Editing a nanobody against a Bacteroidota AP2/ERF domain-containing protein

A tyrosine on a beta strand is the landmark of this site on an AP2/ERF domain-containing protein from Bacteroidota. Near it runs a helix that mixes hydrophobic, acidic and basic side chains. The binder is a 116-residue nanobody. Every structure and binding verdict here comes from computation, not from experiment.

Target sequence: MEKKGRPATKPPTLKEGFYLEVRSKGSSTGVKIRRDTKAEMEFAVRQYEKSKTVTYLGEVKAGRWVDGKNAGKKT

Starting nanobody: EVQLVESGGGLVQAGGSLRLFCAASGFTSNVYDDAWLRQAPGKRREWVALIGLFGSTKYADSVKDRFTISRDNAKNTVSLQMNSLKPEDTAIYFCARRLRGGNWLWGQGTQVTVSS

Co-folded model of the target and the binder:
Amino acid sequence: MEKKGRPATKPPTLKEGFYLEVRSKGSSTGVKIRRDTKAEMEFAVRQYEKSKTVTYLGEVKAGRWVDGKNAGKKT
Amino acid sequence: EVQLVESGGGLVQAGGSLRLFCAASGFTSNVYDDAWLRQAPGKRREWVALIGLFGSTKYADSVKDRFTISRDNAKNTVSLQMNSLKPEDTAIYFCARRLRGGNWLWGQGTQVTVSS
């Protein structure tokens, strides 16, 4: 690993994986939850939705959101 | 208020095709399982097709390879393409969506009648 040259003027990319936003009722912001696979993300959705407001943010690949709420955006 | 509205039903000859549509409105989540069910006269309502959060699909054996469920998240629509229709496919078809907590909401249904 090595870092060189330019200062970190571009934000770090998010780790590849599937992301869910989990918010308590009444909150305008929440926490991001990451899972490695679709199956694990589907399980997470079913668990968190019991008591929280959940929004599927998307899958991150190569610094971009490929589906979900953030589809098409850069991380 | 959440709502599912089915359309596209009608009368068709055996061997023909129909495409059903389900318009979803009022939902604030983007994490849905969707399904089509049907109920023939005198019979229990049965699952026909499911589409999961990530687009995986399952079908009843009686419709496999003839029916295709699909979903367009941008348009908030779920569709059922029905090919090679048989008289035994005659039923009221319902669109359904899984709510928070595992219960399912479905609409009023659309009639499909397949004549021999």

Numbering is sequential along each chain, and residues belong to the binder unless marked as the target's. At the start, Asn30 and Val31 in CDR1 and Phe54 in CDR2 all touch the target's landmark, Tyr56. Asp33 in CDR1 and Arg98 in CDR3 form salt bridges with the target's Arg46 and Glu49, respectively. Each mutant is built on the best design so far, the current lead, and compared with it.

Mutant 1. Against the current lead, Asn30His + Tyr32Thr + Leu53Val is predicted to make a far poorer binder. In the lead, Asn30 lies against the target's Tyr56 and hydrogen-bonds to its backbone, Leu53 grazes the target's Val45, and Tyr32 has no stable partner. The mutant has no reliable pose, so no single edit can be blamed.

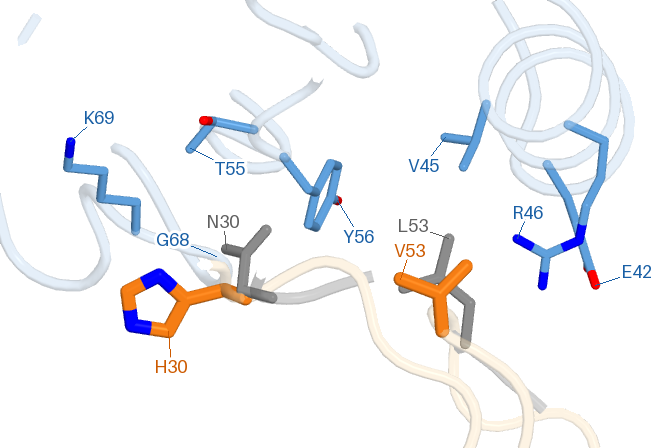
Asn30His and Leu53Val near the target's Val45 and Tyr56, with old side chains gray, new ones orange and target residues blue. Each close-up shows one of several predicted models, with close polar atoms joined by dashes; only those that persist from model to model count as bonds in the text.

Mutant 2. The Val31Leu + Arg100Pro mutant performs worse than the current lead in the predictions. Val31 rests on the target's Val45 and Tyr56, and Arg100 in CDR3 hydrogen-bonds to the backbone of the target's Lys52. Leucine adds bulk and proline cannot donate a hydrogen bond, but without a dependable pose the cause stays open.

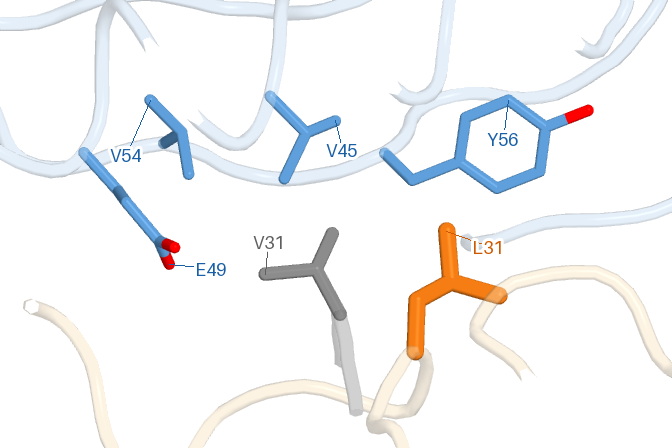
Val31Leu, laid onto the earlier pose, near the target's Val45 and Tyr56.

Mutant 3. With Asn30Gly + Leu53Asn + Phe54Lys, predicted affinity drops sharply. The lead's Phe54 nestles among the target's Phe18, Lys38, Met41, Glu42 and Tyr56. Lysine brings charge to this partly hydrophobic pocket, while the other edits remove the side chain at 30 and make 53 polar. Any of these could explain why no clear pose emerges.

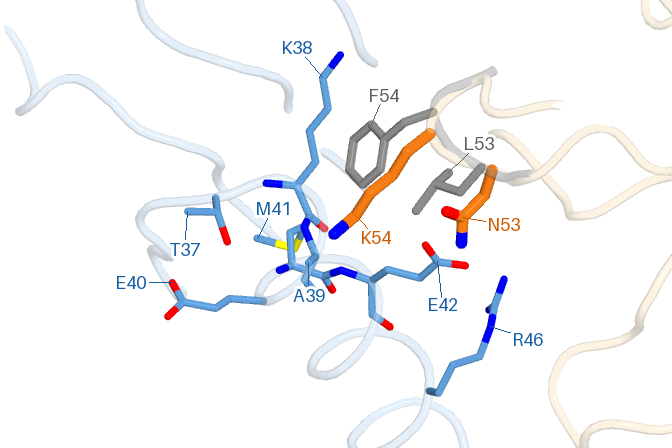
Phe54Lys and Leu53Asn, laid onto the earlier pose, near the target's Lys38, Met41 and Glu42.

Mutant 4. Phe54Pro is expected to leave the nanobody a much weaker binder than the current lead. The ring's contacts in the pocket give way to an uncertain pose. Proline has little reach and constrains the backbone, so it may both vacate the pocket and distort CDR2.

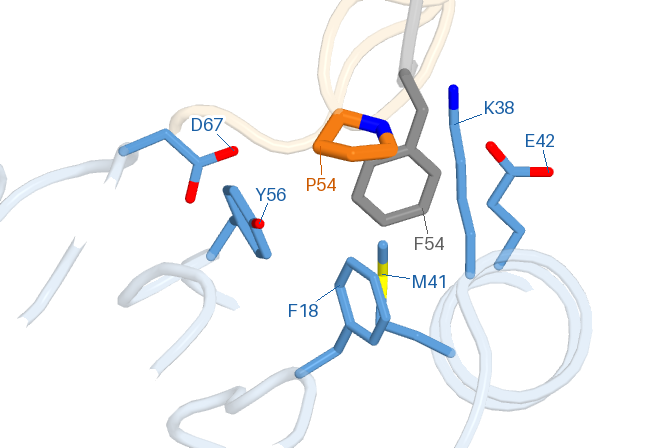
Phe54Pro near the target's Phe18, Met41 and Tyr56.

Mutant 5. The Phe54Val mutant is modelled as roughly on par with the current lead, which stays. Valine loses the target's Phe18 and Met41 but still touches its Lys38, Glu42 and Tyr56. A backbone hydrogen bond to the target's Glu42 appears, and Leu53 settles on the target's Val45, perhaps making up for the missing ring.

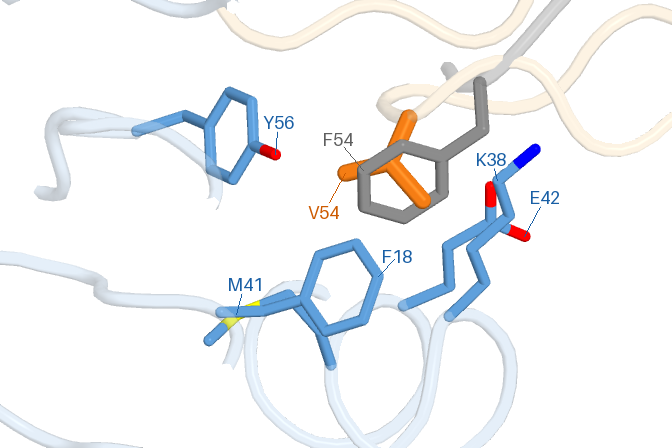
Phe54Val near the target's Lys38, Glu42 and Tyr56.

Mutant 6. With Gly52Thr, predicted affinity rises. Glycine at this CDR2 position makes no lasting contact, whereas threonine hydrogen-bonds to Glu42 on the target's helix. A small hydroxyl side chain suits a carboxylate partner, and the new bond probably explains the gain. This mutant becomes the current lead.

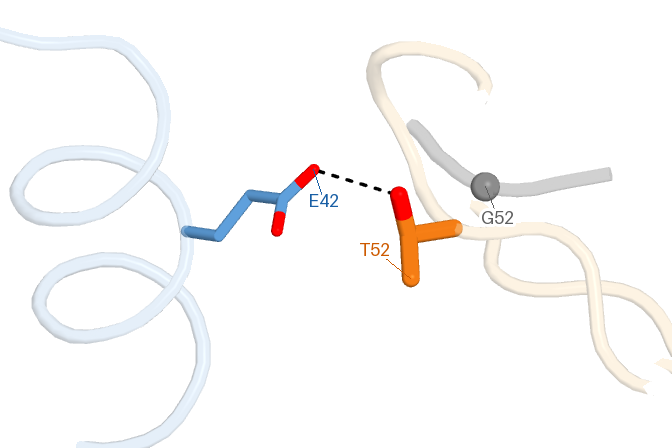
Gly52Thr beside the target's Glu42.

Mutant 7. Relative to the current lead, Leu53Asp + Gly101Asn is predicted to bind far less well. Leu53 brushes the target's Glu42 and Val45, and Gly101 in CDR3 shares a main-chain hydrogen bond with the target's Glu49. The mutant finds no convincing pose. Aspartate may repel the nearby glutamate, or the loop may need glycine's flexibility.

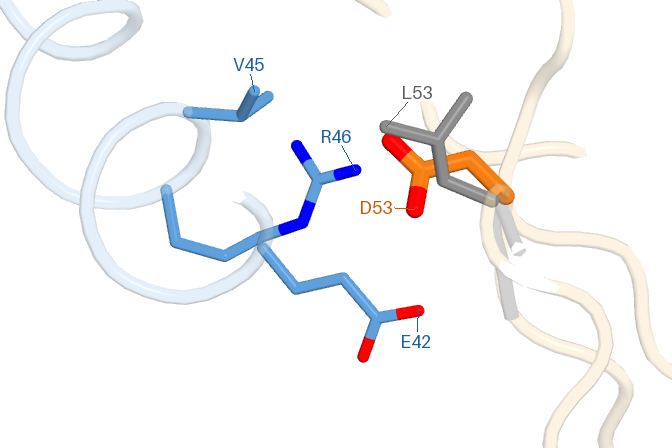
Leu53Asp, laid onto the earlier pose, near the target's Glu42, Val45 and Arg46.

Mutant 8. The Leu53Asn + Phe54Trp + Leu99Arg mutant computes as far worse than the current lead. In that lead, Phe54 fills its pocket and bonds through its backbone to the target's Glu42, while Leu99 in CDR3 skims the target's Glu49. Tryptophan may be too large, but two leucines also turn polar, and no trustworthy pose separates the effects.

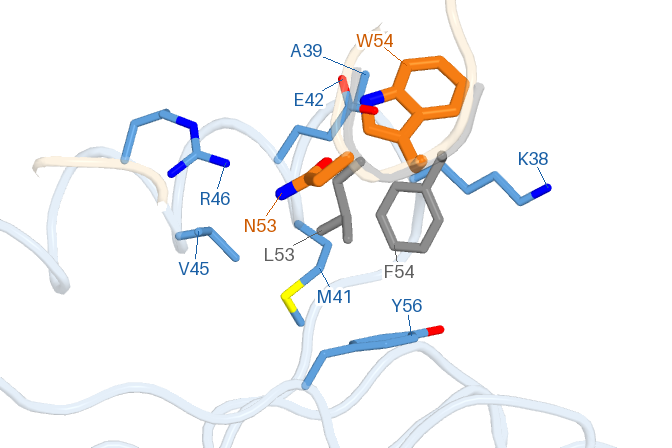
Phe54Trp and Leu53Asn, laid onto the earlier pose, near the target's Met41, Glu42 and Val45.

Mutant 9. For Asp33Arg + Arg100Pro, predicted affinity goes up. Position 33 reverses charge and switches its salt bridge from the target's Arg46 to its Glu49. Position 100 trades a hydrogen bond with the target's Thr53 for light contact along that strand. The pose shifts: Asn30 leaves the target's Tyr56, and Ser29, Asn30 and Val31 reach its Lys69, Gly68 and Asp67, respectively. Arg100Pro also appears in mutant 2, so its effect may depend on its company. Both edits are carried forward.

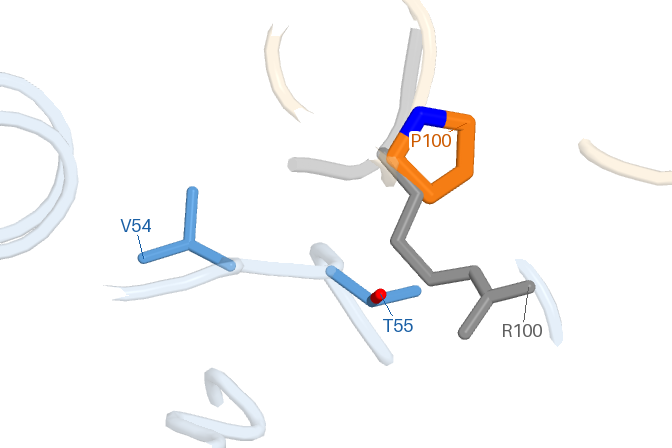
Arg100Pro near the target's Val54 and Thr55, with the old binder laid onto the new pose.

Mutant 10. Val31Ile + Thr52Ile is predicted to give a much poorer binder than the current lead. Ile52 still touches the target's Glu42 but cannot keep threonine's hydrogen bond. As the pose moves, position 31 exchanges the target's Asp67 and Gly68 for its Val45 and Val54, and Arg33 nears the target's like-charged Arg46. Losing the hydroxyl is a plausible cause, consistent with mutant 6, though it is not isolated here.

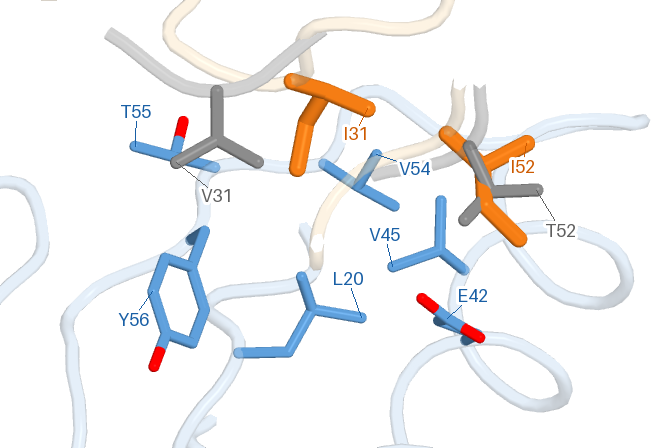
Val31Ile and Thr52Ile near the target's Glu42, Val45 and Tyr56, with the old binder laid onto the new pose.

Mutant 11. The Asn30His + Leu53Tyr mutant falls well short of the current lead in the model. The lead's Asn30 hydrogen-bonds to the backbone of the target's Gly68, and Leu53 leans on the target's Tyr56. Two added rings may crowd these spots, but the pose is too uncertain to tell.

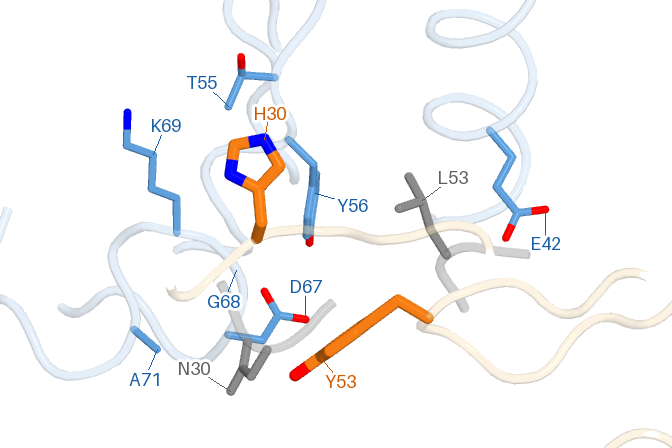
Asn30His and Leu53Tyr, laid onto the earlier pose, near the target's Tyr56 and Gly68.

Mutant 12. With Phe54Gly, expected affinity falls steeply. Glycine offers nothing to replace the ring between the target's Phe18, Met41 and Tyr56, and no firm pose remains. Since valine is tolerated in mutant 5, the pocket seems to need at least some hydrophobic filling.

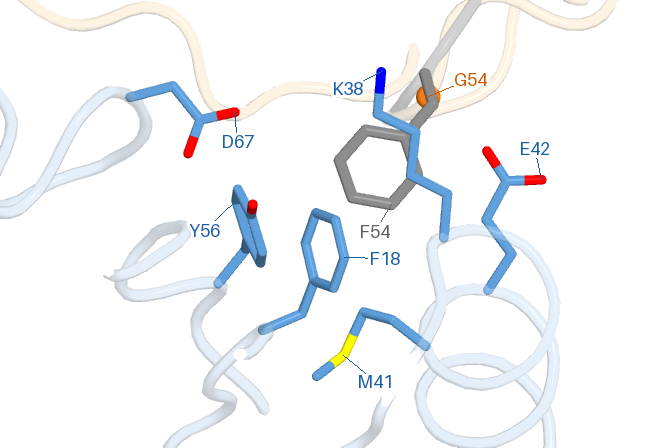
Phe54Gly, laid onto the earlier pose, near the target's Phe18, Met41 and Tyr56.

Mutant 13. Against the current lead, Asp34Ile + Gly55Asp + Gly102Arg is predicted to make a better binder. Positions 34 in CDR1 and 102 in CDR3 have no stable target contact before or after, and 55 in CDR2 only grazes the target's Glu42 either way. Yet the pose shifts. Ser29 and Asn30 release the target's Lys69 and Gly68, Asn30 bonds to the backbone of its Val54, and Tyr32 comes to rest on its Val45 and Val54. The benefit looks indirect, perhaps through loop shape, and all three edits pass into the current lead.

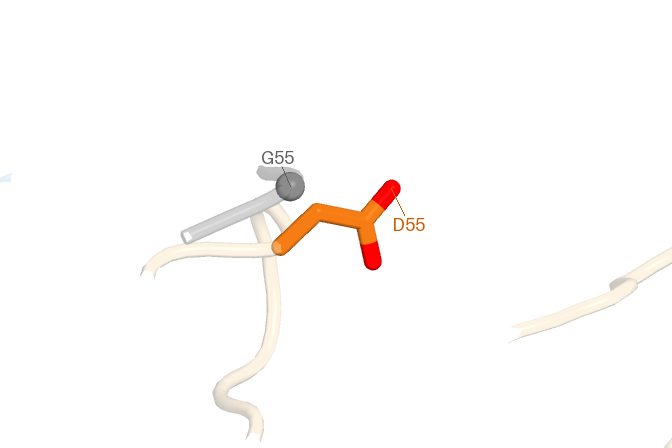
Gly55Asp, with no target residue close enough to be drawn.

Mutant 14. The Tyr32Arg mutant does far worse than the current lead in the predictions. Tyr32 now covers the target's Val45, Val54, Thr55 and Tyr56 and hydrogen-bonds to the backbone of the last. Arginine holds none of these, and the hydrogen bonds from Asn30 to the target's Val54 and from Ser56 to its Glu42 also vanish. This largely nonpolar patch appears to suit a ring better than a flexible, charged chain.

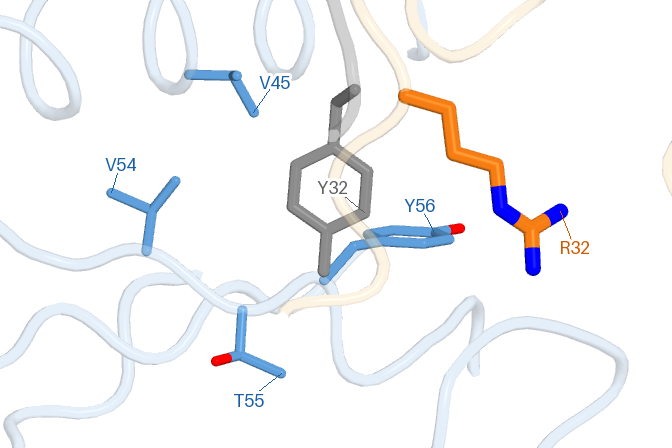
Tyr32Arg near the target's Val45, Val54, Thr55 and Tyr56.

Mutant 15. With Phe54Ile, predicted affinity is sharply down. Phenylalanine's pocket contacts give way to an unresolved pose, so hydrophobicity alone is evidently not enough. The contacts do not explain why isoleucine fares so differently from valine in mutant 5, although that edit is made on an earlier lead.

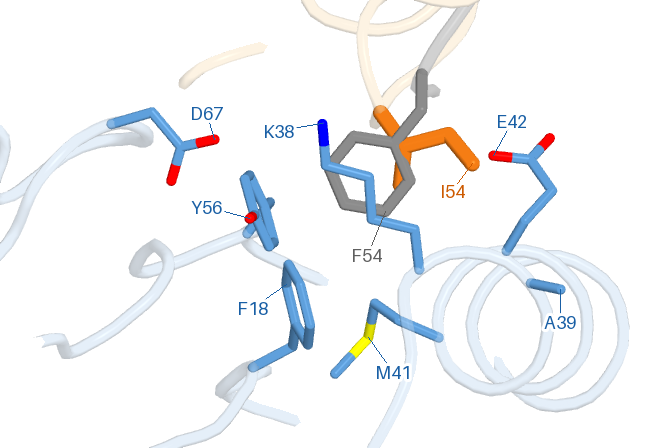
Phe54Ile near the target's Phe18, Met41 and Tyr56.

Mutant 16. Tyr32Asn + Phe54Val + Arg98Ser is expected to bind far more weakly than the current lead. It removes both rings that touch the target's Tyr56, along with the arginine lying against the target's Glu49 and Lys50. No credible pose results. Valine's earlier tolerance cannot be assumed to hold when other supports go too.

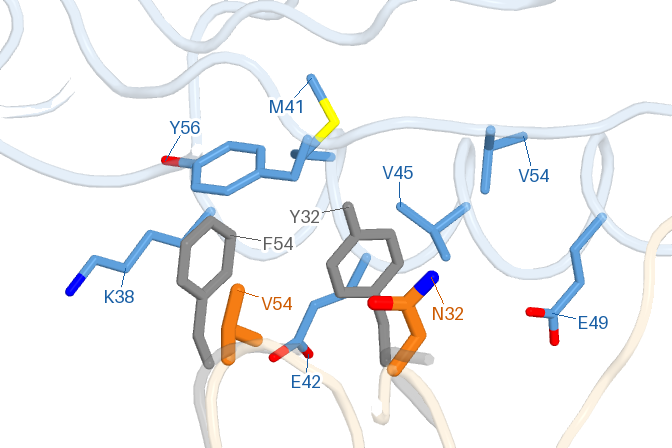
Phe54Val and Tyr32Asn, laid onto the earlier pose, near the target's Met41, Val45 and Tyr56.

Mutant 17. The Asn30Ser + Phe54Tyr + Leu99Ile mutant is modelled as much worse than the current lead. Each edit looks conservative, yet no pose is well supported. Serine may not reach the target's Val54 backbone as Asn30 does, and tyrosine's hydroxyl may not fit the pocket. Leu99 only brushes the target's Glu49 and Lys50, but its edit cannot be ruled out.

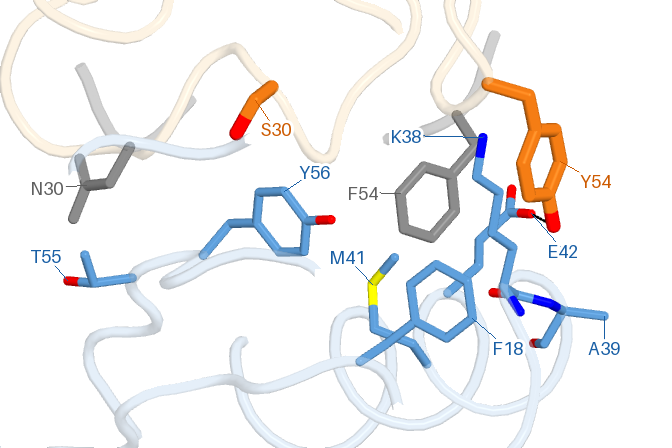
Phe54Tyr and Asn30Ser near the target's Phe18, Met41 and Tyr56.

Mutant 18. For Arg33Lys + Asp55Leu + Pro100Ile, computed affinity drops a long way. In the lead, Arg33 pairs with the target's Glu49, Asp55 skims its Glu42, and Pro100 sits against its Ser51 and Lys52. Lysine keeps the charge but lacks arginine's flat tip, and isoleucine lacks proline's rigidity. With the pose in doubt, these remain possibilities only.

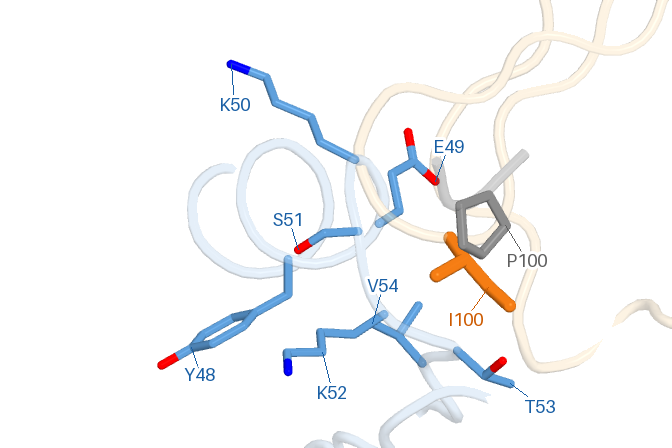
Pro100Ile, laid onto the earlier pose, near the target's Ser51 and Lys52.

Mutant 19. Against the current lead, Arg33Ser is predicted to leave a far poorer binder. Serine still hydrogen-bonds to the target's Glu49, but it loses the salt bridge and the packing against the target's Val45 and Arg46. Arg98 and Gly101 also lose contacts with the target's Glu49 and Lys50, respectively, while Tyr32 and Ser56 gain backbone bonds. Arginine's length and charge seem to outweigh the cost of lying near the target's Arg46.

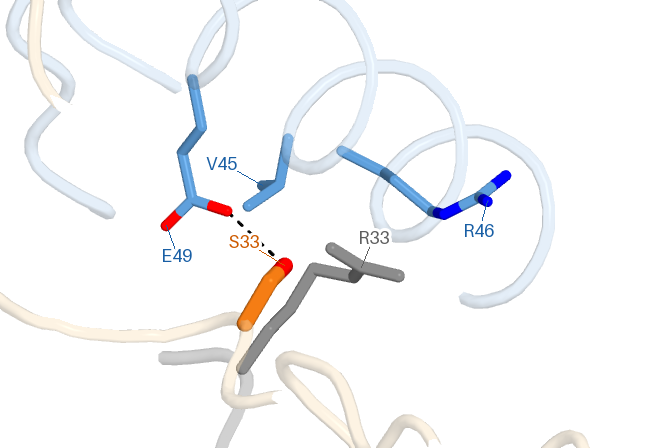
Arg33Ser near the target's Val45, Arg46 and Glu49.

The best design overall is mutant 13, which carries Asp33Arg + Asp34Ile + Gly52Thr + Gly55Asp + Arg100Pro + Gly102Arg. It is predicted to bind far better than the starting nanobody, and its interface is modelled with confidence.

Final nanobody: EVQLVESGGGLVQAGGSLRLFCAASGFTSNVYRIAWLRQAPGKRREWVALITLFDSTKYADSVKDRFTISRDNAKNTVSLQMNSLKPEDTAIYFCARRLPGRNWLWGQGTQVTVSS

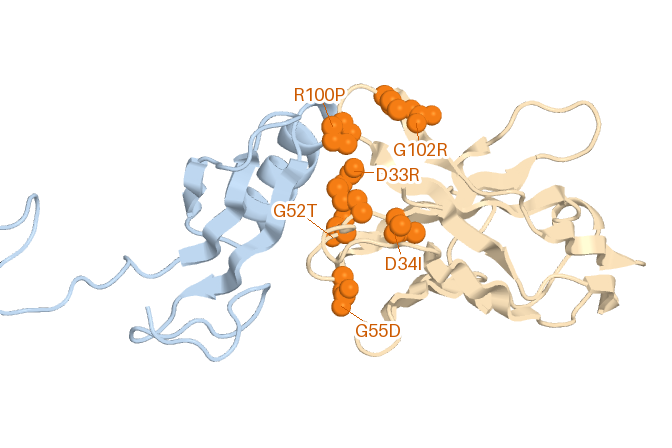
The whole final complex, with the target pale blue, the binder pale orange and side chains that differ from the start as orange spheres.

The predictions favor two aromatic anchors around the target's Tyr56: phenylalanine at 54, in the pocket by its Phe18 and Met41, and tyrosine at 32, across its Val45 and Val54. They also favor partners for the target's two helical glutamates, namely threonine at 52 to hydrogen-bond with Glu42 and arginine at 33 to form a salt bridge with Glu49.

Around this core, Asn30 and Gly101 bond to the target's backbone, Ser56 bonds to its Glu42, Leu53 touches its Tyr56, and Arg98 and Pro100 lie along its stretch from Glu49 to Lys52. None of these is tested alone, nor are Ile34, Asp55 and Arg102, which are best kept as a set.

The predictions argue against arginine at 32, serine at 33, and glycine, proline or isoleucine at 54, where even valine only breaks even on the starting design. Replacing Asn30 or Leu53 also calls for caution, since every mutant that does so is predicted to bind far worse, though always alongside other edits.